Shaping a minibinder for an ATP-grasp protein

The surface in question combines a helix, several strands and nearby loops of an ATP-grasp domain-containing protein from Nitrosopumilus sp. A 65-residue minibinder covers it, laying a helix across nonpolar side chains and pairing its second strand with a target strand. All structures and binding outcomes here are predictions from modeling, not measurements.

Target: MITGSEEVILGIKRDPSFGPVLMFGLGGIYVEIFKDISFGVAPLSYKEARKMIEKTSAYRILKGSRGRAPRDIDKIVDSLIRLGQLAIDYPQIQELDINPLFVLDEGQGSIIGDARMLLKN

Starting binder: MIEGLVKLAKKIMKWLMKLITEGDYEDTISFMDKDGNPLGEDEEVPDDAYVIAELKLLRRIKPKQ

The two are predicted to dock like this:
Amino acid sequence: MITGSEEVILGIKRDPSFGPVLMFGLGGIYVEIFKDISFGVAPLSYKEARKMIEKTSAYRILKGSRGRAPRDIDKIVDSLIRLGQLAIDYPQIQELDINPLFVLDEGQGSIIGDARMLLKN
Amino acid sequence: MIEGLVKLAKKIMKWLMKLITEGDYEDTISFMDKDGNPLGEDEEVPDDAYVIAELKLLRRIKPKQ
């Protein structure tokens, strides 16, 4: 594991009506139990991507508290926006999941732990 | 046609590694038929197959300047 990080999940899915949809949620063993996942329709503005994060319980952890430095939320926002544009640019992407994404301290970025994508012509 | 899709998958994997992080990654490409069944290494890949691409972190490498 990556010391001094938090785990989150990013994803792309396609909705027959809305087109490409971005997903964000807290990683770890409890994500399926709590279903604390937010969604946004691509393309995402900075405000929309930030709201996706802020609506989840992950935000309270990522922003830090009690002497704990904040994690790099701005990098997650940027990644969501870019993944949204990727999904628009390449309709061949049916699904894409980054699980986990290790989020480092503010200004330090993130690390992909595992990513999987499904493509079709 | 499937060769183009594989090329795209490799391009996107490189994009992910450059955009989000740098590290030592294992990358793999595999295929499923239109019904969702995995295709083996010896099987002919039809034009309507899905391409599966995966990245898995082996170890972290600091970015070069």
């Amino acid at each position: 594991m990556i010391t001094g990080s938090e785990e989150v999940i990013l994803g792309i899915k396609r909705d027959p009506s809305f087109g490409p949809v971005l997903m964000f949620g807290l990683g770890g063993i409890y994500v399926e139990i709590f279903k604390d996942i937010s969604f946004g329709v691509a393309p995402l503005s900075y405000k929309e991507a930030r709201k996706m994060i802020e609506k989840t319980s992950a935000y309270r952890i990522l922003k830090g508290s009690r002497g704990r430095a904040p994690r790099d939320i701005d990098k997650i926002v940027d990644s969501l926006i870019r993944l949204g544009q990727l999904a628009i640019d390449y309709p061949q992407i049916q699904e894409l999941d980054i699980n986990p994404l290790f989020v480092l301290d503010e200004g330090q970025g993130s690390i992909i732990g595992d990513a999987r994508m499904l493509l079709k012509n | 046609m499937i060769e183009g899709l594989v090329k795209l998958a490799k391009k996107i994997m490189k994009w992910l590694m450059k955009l989000i992080t740098e590290g030592d990654y294992e990358d793999t490409i595999s295929f499923m038929d239109k019904d969702g069944n995995p295709l083996g290494e010896d099987e002919e890949v039809p034009d309507d197959a899905y391409v599966i691409a995966e990245l898995k972190l082996l170890r972290r490498i600091k970015p070069k300047q």

Every swap is in the binder, while residues numbered 75 and above belong to the target. Each mutant is compared with the working design, the best so far, and its swaps are kept only if it ranks higher.

Problem. Loop residue T21 rests on target I111 and I112, and strand residue Y50 on L118 and K120. What do T21->L and Y50->M do?

Solution. Predicted binding is about the same. L21 shifts toward S110, making a backbone hydrogen bond, and M50 keeps the tyrosine's partners. Contacts gained and lost elsewhere may cancel out.

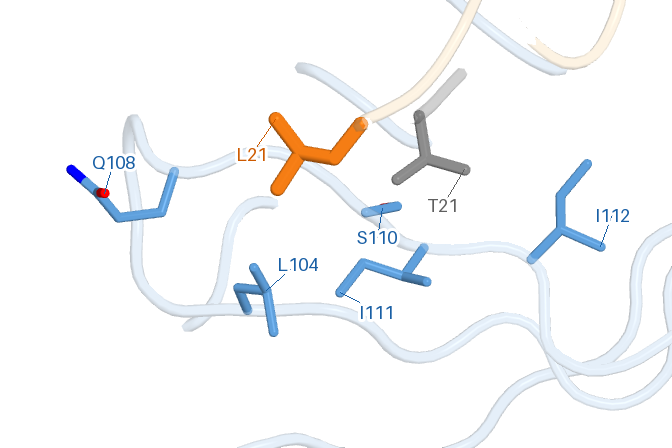
T21->L near target S110, I111 and I112, with the old side chain gray, the new orange and the target blue. Only one of the repeated predictions is pictured each time, with dashes for its possible hydrogen bonds; the text counts only contacts that most of the models share.

Problem. In the pairing strand, L55 bonds through its backbone to target A115, and L57 to G113 while also touching I111. How do L55->T and L57->E fare?

Solution. The pair is predicted to impair binding. Both backbone bonds survive, so the contacts explain little, though a charge beside nonpolar I111 may be costly.

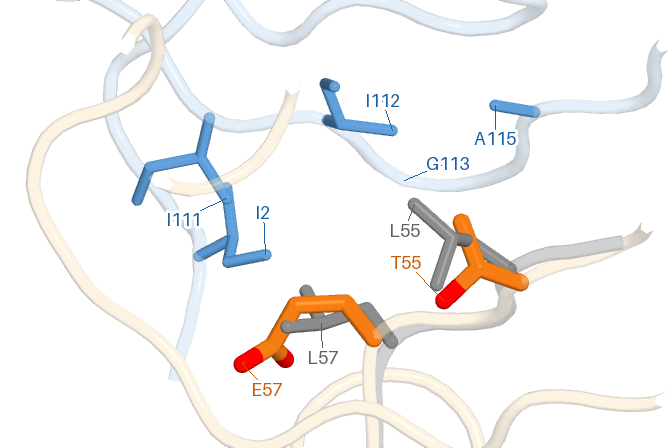
L55->T and L57->E near target I111, G113 and A115.

Problem. Helix residue A9 grazes target M117 and L119, loop residue I20 touches I112, T28 in the first strand has no steady partner, and A53 pairs with and leans on M117. What follows from A9->S, I20->A, T28->V and A53->E?

Solution. This mutant is a better predicted binder and becomes the working design. S9 meets L119, A20 reaches both I111 and I112, E53 keeps only the backbone bond, and V28 stays away. Binder L16 now settles against L96 and I98, suggesting a better-seated helix, but no single swap can take the credit.

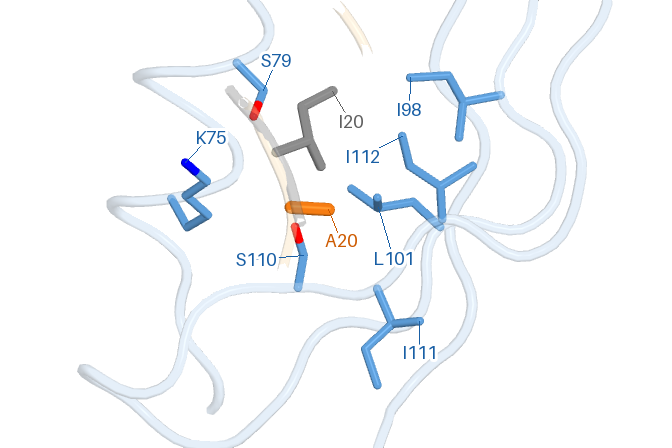
I20->A near target I98, I111 and I112.

Problem. Helix residue M17 skims target I112, and strand residue E54 lies against R116. What about M17->F with E54->T?

Solution. The predicted effect is strongly negative, with no reliable bound arrangement. The ring may crowd the helix, or threonine may forfeit an attraction to positive R116.

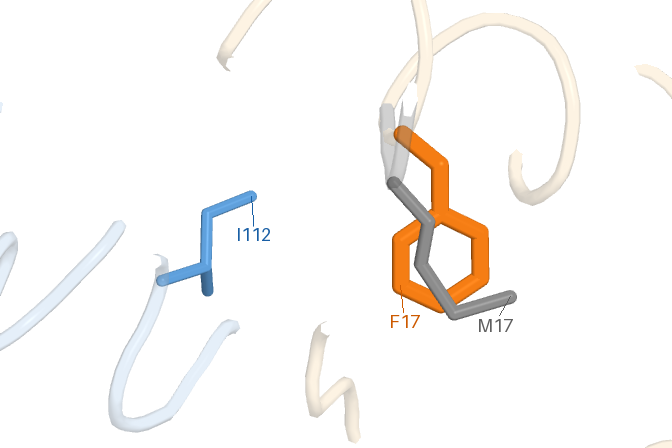
M17->F beside target I112.

Problem. On the helix, K11 brushes target Y90, and I12 nestles among L86, Y90, I93 and M117. On the strand, K56 grazes G113 and D114, and L57 pairs with G113. How do K11->H, I12->L, K56->E and L57->F compare?

Solution. The mutant is far less likely to bind, by the model, which cannot place it dependably. Reshaping the enclosed I12 or enlarging L57 could spoil the fit.

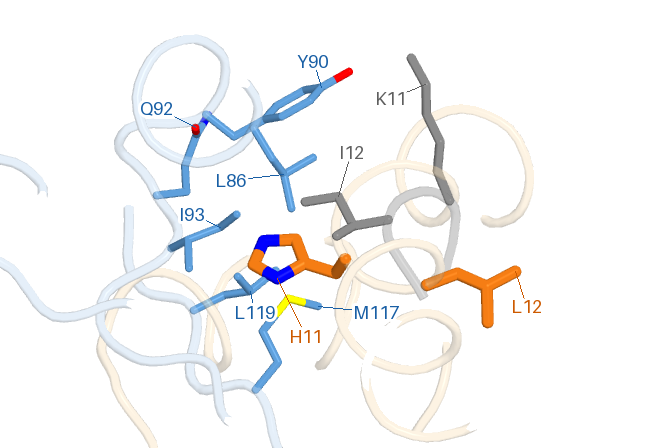
I12->L and K11->H laid onto the earlier pose, near target L86, Y90, I93 and M117.

Problem. Strand residue I52 touches target R116 and L118, and K56 lies just within reach of D114. What do I52->V and K56->E change?

Solution. Predicted binding holds level. V52 retains R116, and E56 brings a like charge close to D114 without evident cost. K56->E alone therefore probably does not explain the previous mutant.

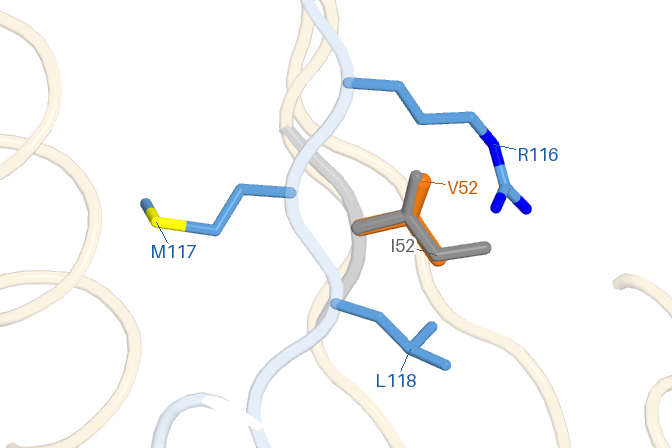
I52->V near target R116 and L118.

Problem. Along the second strand, Y50 touches target L118 and K120, L55 pairs with A115, K56 skims D114, and R60 rests on I111. What comes of Y50->W, L55->E, K56->N and R60->L?

Solution. They are predicted to impair binding severely, leaving no trustworthy pose. Charge against nonpolar A115 is one suspect, and tryptophan's bulk another.

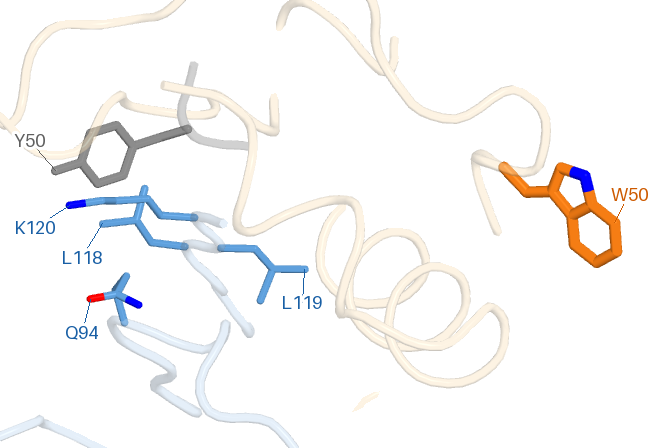
Y50->W laid onto the earlier pose, near target L118 and K120.

Problem. T21 now hydrogen-bonds to the backbone of target S110, and Y50 still lies on L118 and K120. What is the effect of T21->E with Y50->M?

Solution. The predicted effect is positive, and both swaps enter the working design. E21 keeps the backbone pairing and rests on S110, M50 holds the same partners, and binder L57 regains I111. Glutamate may suit this loop position, but the contacts offer no clear reason, and the earlier M50 mutant had a different background.

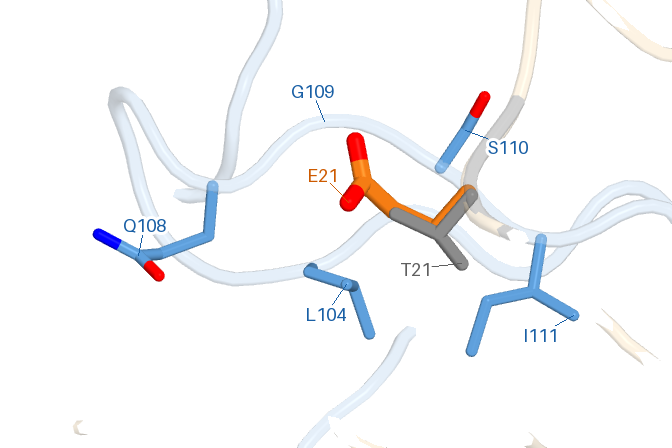
T21->E near target S110 and I111.

Problem. The terminal M1 hardly reaches target N121, and R60 touches I111. How do M1->S and R60->P do?

Solution. The predicted effect is neutral. S1 makes a backbone hydrogen bond to N121, and P60 moves to the target's I2. These outlying positions seem tolerant.

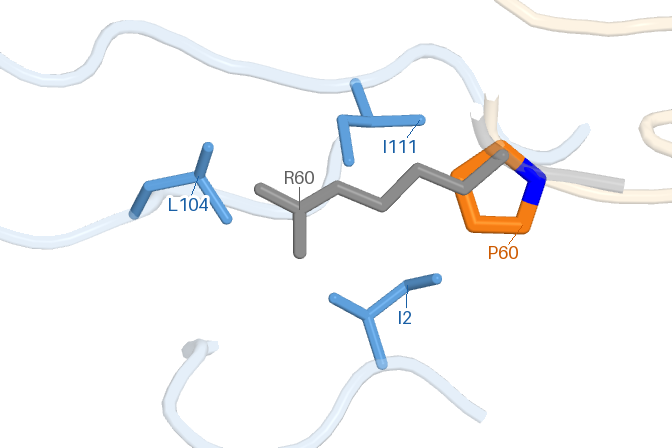
R60->P near target I2 and I111.

Problem. Helix residue L5 sits among target Q92, L119, K120 and N121. A20 touches I111 and I112, M50 touches L118 and K120, and E54 meets R116. What happens with L5->N, A20->E, M50->A and E54->G?

Solution. This is a much poorer predicted binder, with no credible complex. Plausibly it sheds too much nonpolar surface, while putting charge beside isoleucines and a flexible glycine in the strand.

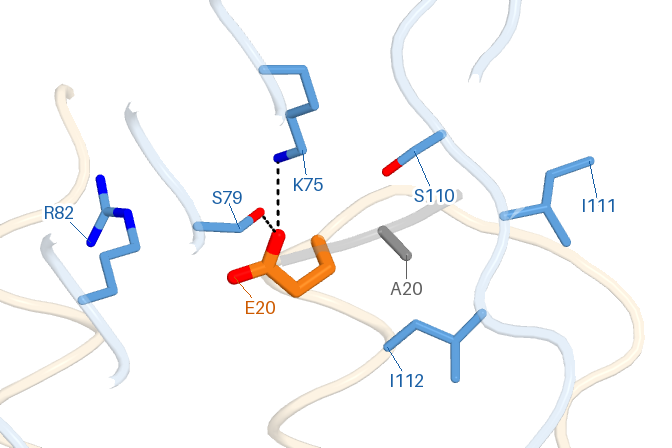
A20->E near target I111 and I112.

Problem. On the helix, L5 touches target Q92 and L119, L16 meets L96, I98 and I112, and L19 lies on R82 and L83 with a backbone bond to K75. Strand residue V51 pairs with L119. What do L5->H, L16->V, L19->Y and V51->F bring?

Solution. Binding is much less likely, by the model, and the placement is uncertain. Valine may underfill the site of L16, and the new rings may crowd their neighbors.

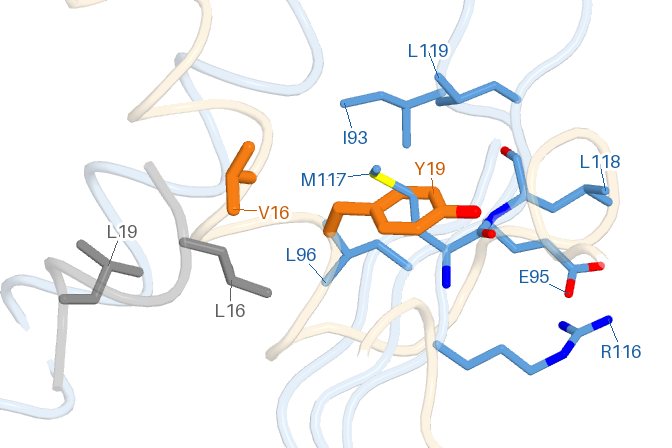
L16->V and L19->Y laid onto the earlier pose, with target I93, L96 and M117 among the residues drawn.

Problem. M50 covers target L118 and K120, and K56 only brushes G113 and D114. What about M50->L and K56->R?

Solution. Predicted binding is essentially unchanged, as are the contacts. Leucine seems to supply a comparable nonpolar surface, and position 56 remains marginal.

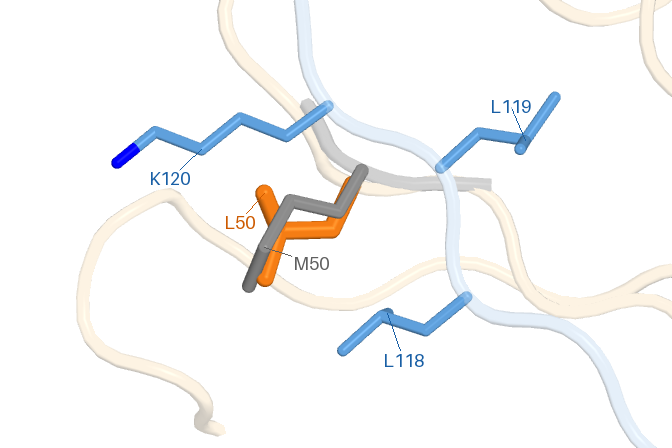
M50->L near target L118 and K120.

Problem. E21 pairs with target S110, Y25 in the first strand touches I112 and hydrogen-bonds to its backbone, and I52 and E54 both meet R116. How do E21->Y, Y25->F, I52->L and E54->D fare?

Solution. The predicted effect is sharply negative. Y21 adds contacts with L104, Q108 and I111, and L52 adds L118, but F25 leaves I112, D54 barely reaches R116, and binder L57 and R60 lose I111. The losses presumably outweigh the gains.

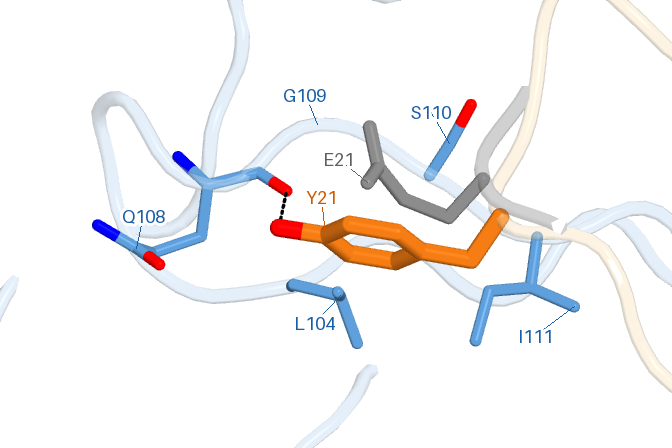
E21->Y near target L104, Q108, S110 and I111.

Problem. Helix residue L8 touches target Y90, Q92 and L119, with I12 beside it against L86, I93 and M117. M50 rests on L118, and I52 on R116. What follows from L8->V, I12->T, M50->F and I52->P?

Solution. The mutant is a far poorer predicted binder and has no dependable pose. Smaller helix side chains probably leave gaps, and proline, lacking an amide hydrogen, may distort the strand.

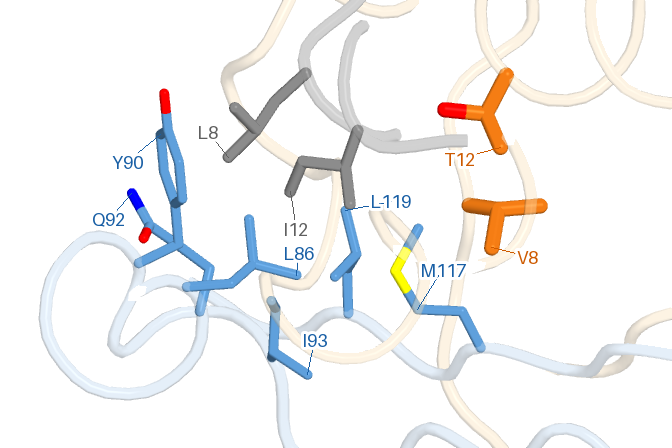
L8->V and I12->T laid onto the earlier pose, near target L86, Y90, I93 and L119.

Problem. A20, Y25 and R60 gather around target I111 and I112, while E54 meets R116. What do A20->G, Y25->E, E54->H and R60->N do?

Solution. They are predicted to impair binding greatly. H54 hydrogen-bonds to D114 and still touches R116, but G20 scarcely reaches the target, and E25 and N60 lose steady contact. Uncovering the isoleucines probably contributes, as may the lost negative charge at 54.

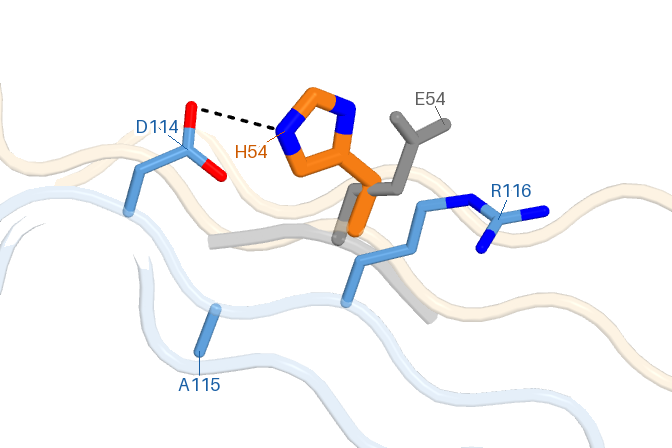
E54->H near target D114 and R116.

Problem. Y25 offers target I112 both a ring and a hydrogen bond, and R60 touches I111. How does Y25->F with R60->P compare?

Solution. Predicted binding stays about even. F25 loses the hydrogen bond but this time stays on I112, and P60 again meets the target's I2. The ring's contact seems to matter more than the hydroxyl.

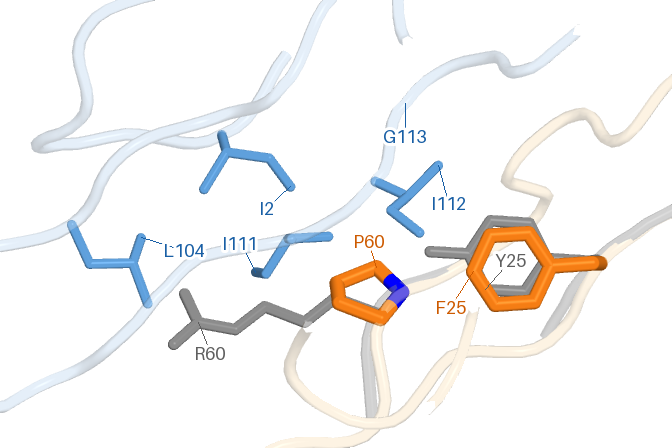
Y25->F and R60->P near target I2, I111 and I112.

Problem. L8 lies against target Y90, Q92 and L119, and E21 pairs with S110. What is the effect of L8->P and E21->D?

Solution. The mutant is far less likely to bind, by the model, and no convincing complex emerges. Proline probably disrupts the helix, though aspartate's share is unknown.

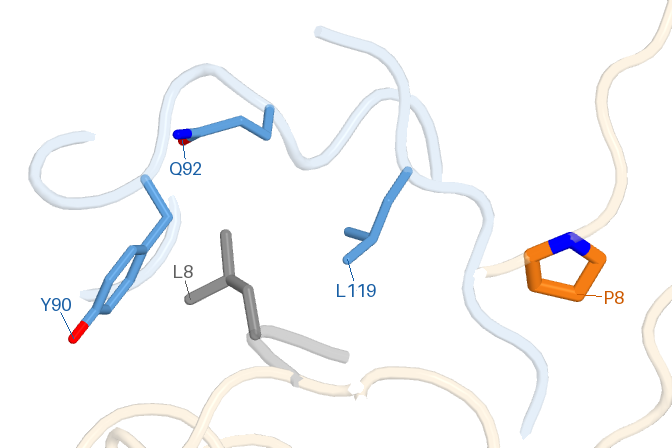
L8->P laid onto the earlier pose, near target Y90, Q92 and L119.

Problem. L16 fits against target L96, I98 and I112, and E54 against R116. What comes of L16->Y and E54->A?

Solution. The predicted effect is heavily negative, and the pose is unreliable. Tyrosine may be too large and polar for this site, and alanine cannot attract R116.

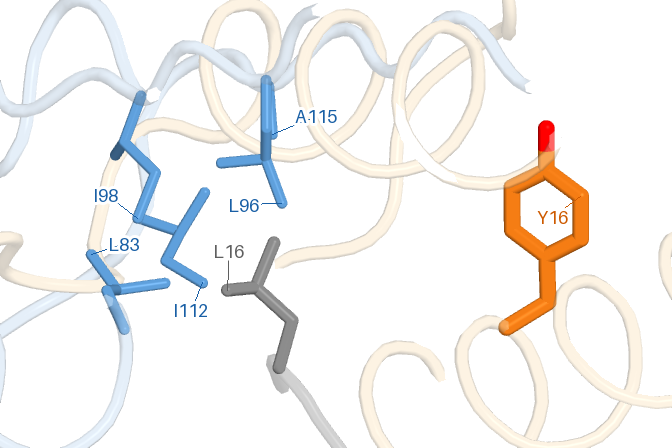
L16->Y laid onto the earlier pose, near target L96, I98 and I112.

The best design overall carries A9->S, I20->A, T21->E, T28->V, Y50->M and A53->E. It is predicted to improve binding over the start, with a confidently modeled interface.

Final binder: MIEGLVKLSKKIMKWLMKLAEEGDYEDVISFMDKDGNPLGEDEEVPDDAMVIEELKLLRRIKPKQ

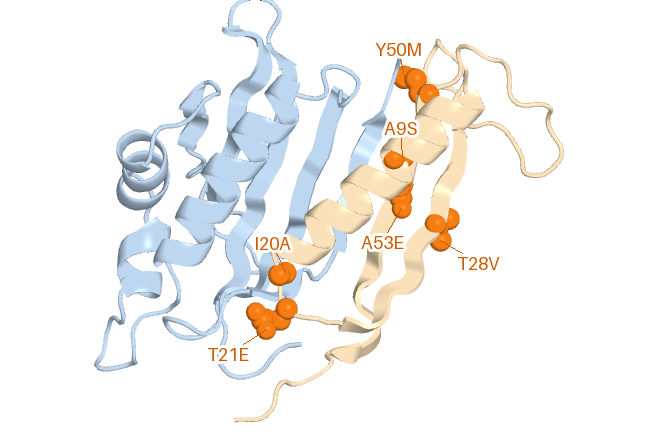
The final complex, with the target pale blue, the binder pale orange and the changed side chains as orange spheres.

The predictions favor a helix with aliphatic side chains at 5, 8, 12, 16 and 19, covering target L119, Y90, I93, M117, L96, I98 and L83. They also favor backbone pairing from binder 51, 53, 55 and 57 to target L119, M117, A115 and G113, with leucines at 55 and 57. Glutamate at 54 looks worth keeping beside R116, since every mutant replacing it is a much poorer predicted binder, though each carries other swaps.

Around target S110 to I112, the favored combination is alanine at 20, glutamate at 21 and an aromatic ring at 25. Methionine or leucine suits 50, and positions 1, 56 and 60 allow some latitude. With the caution that swaps always come in groups, the predictions argue against proline within the helix or paired stretch, charges facing nonpolar target residues, and resizing the helix's closely fitted side chains.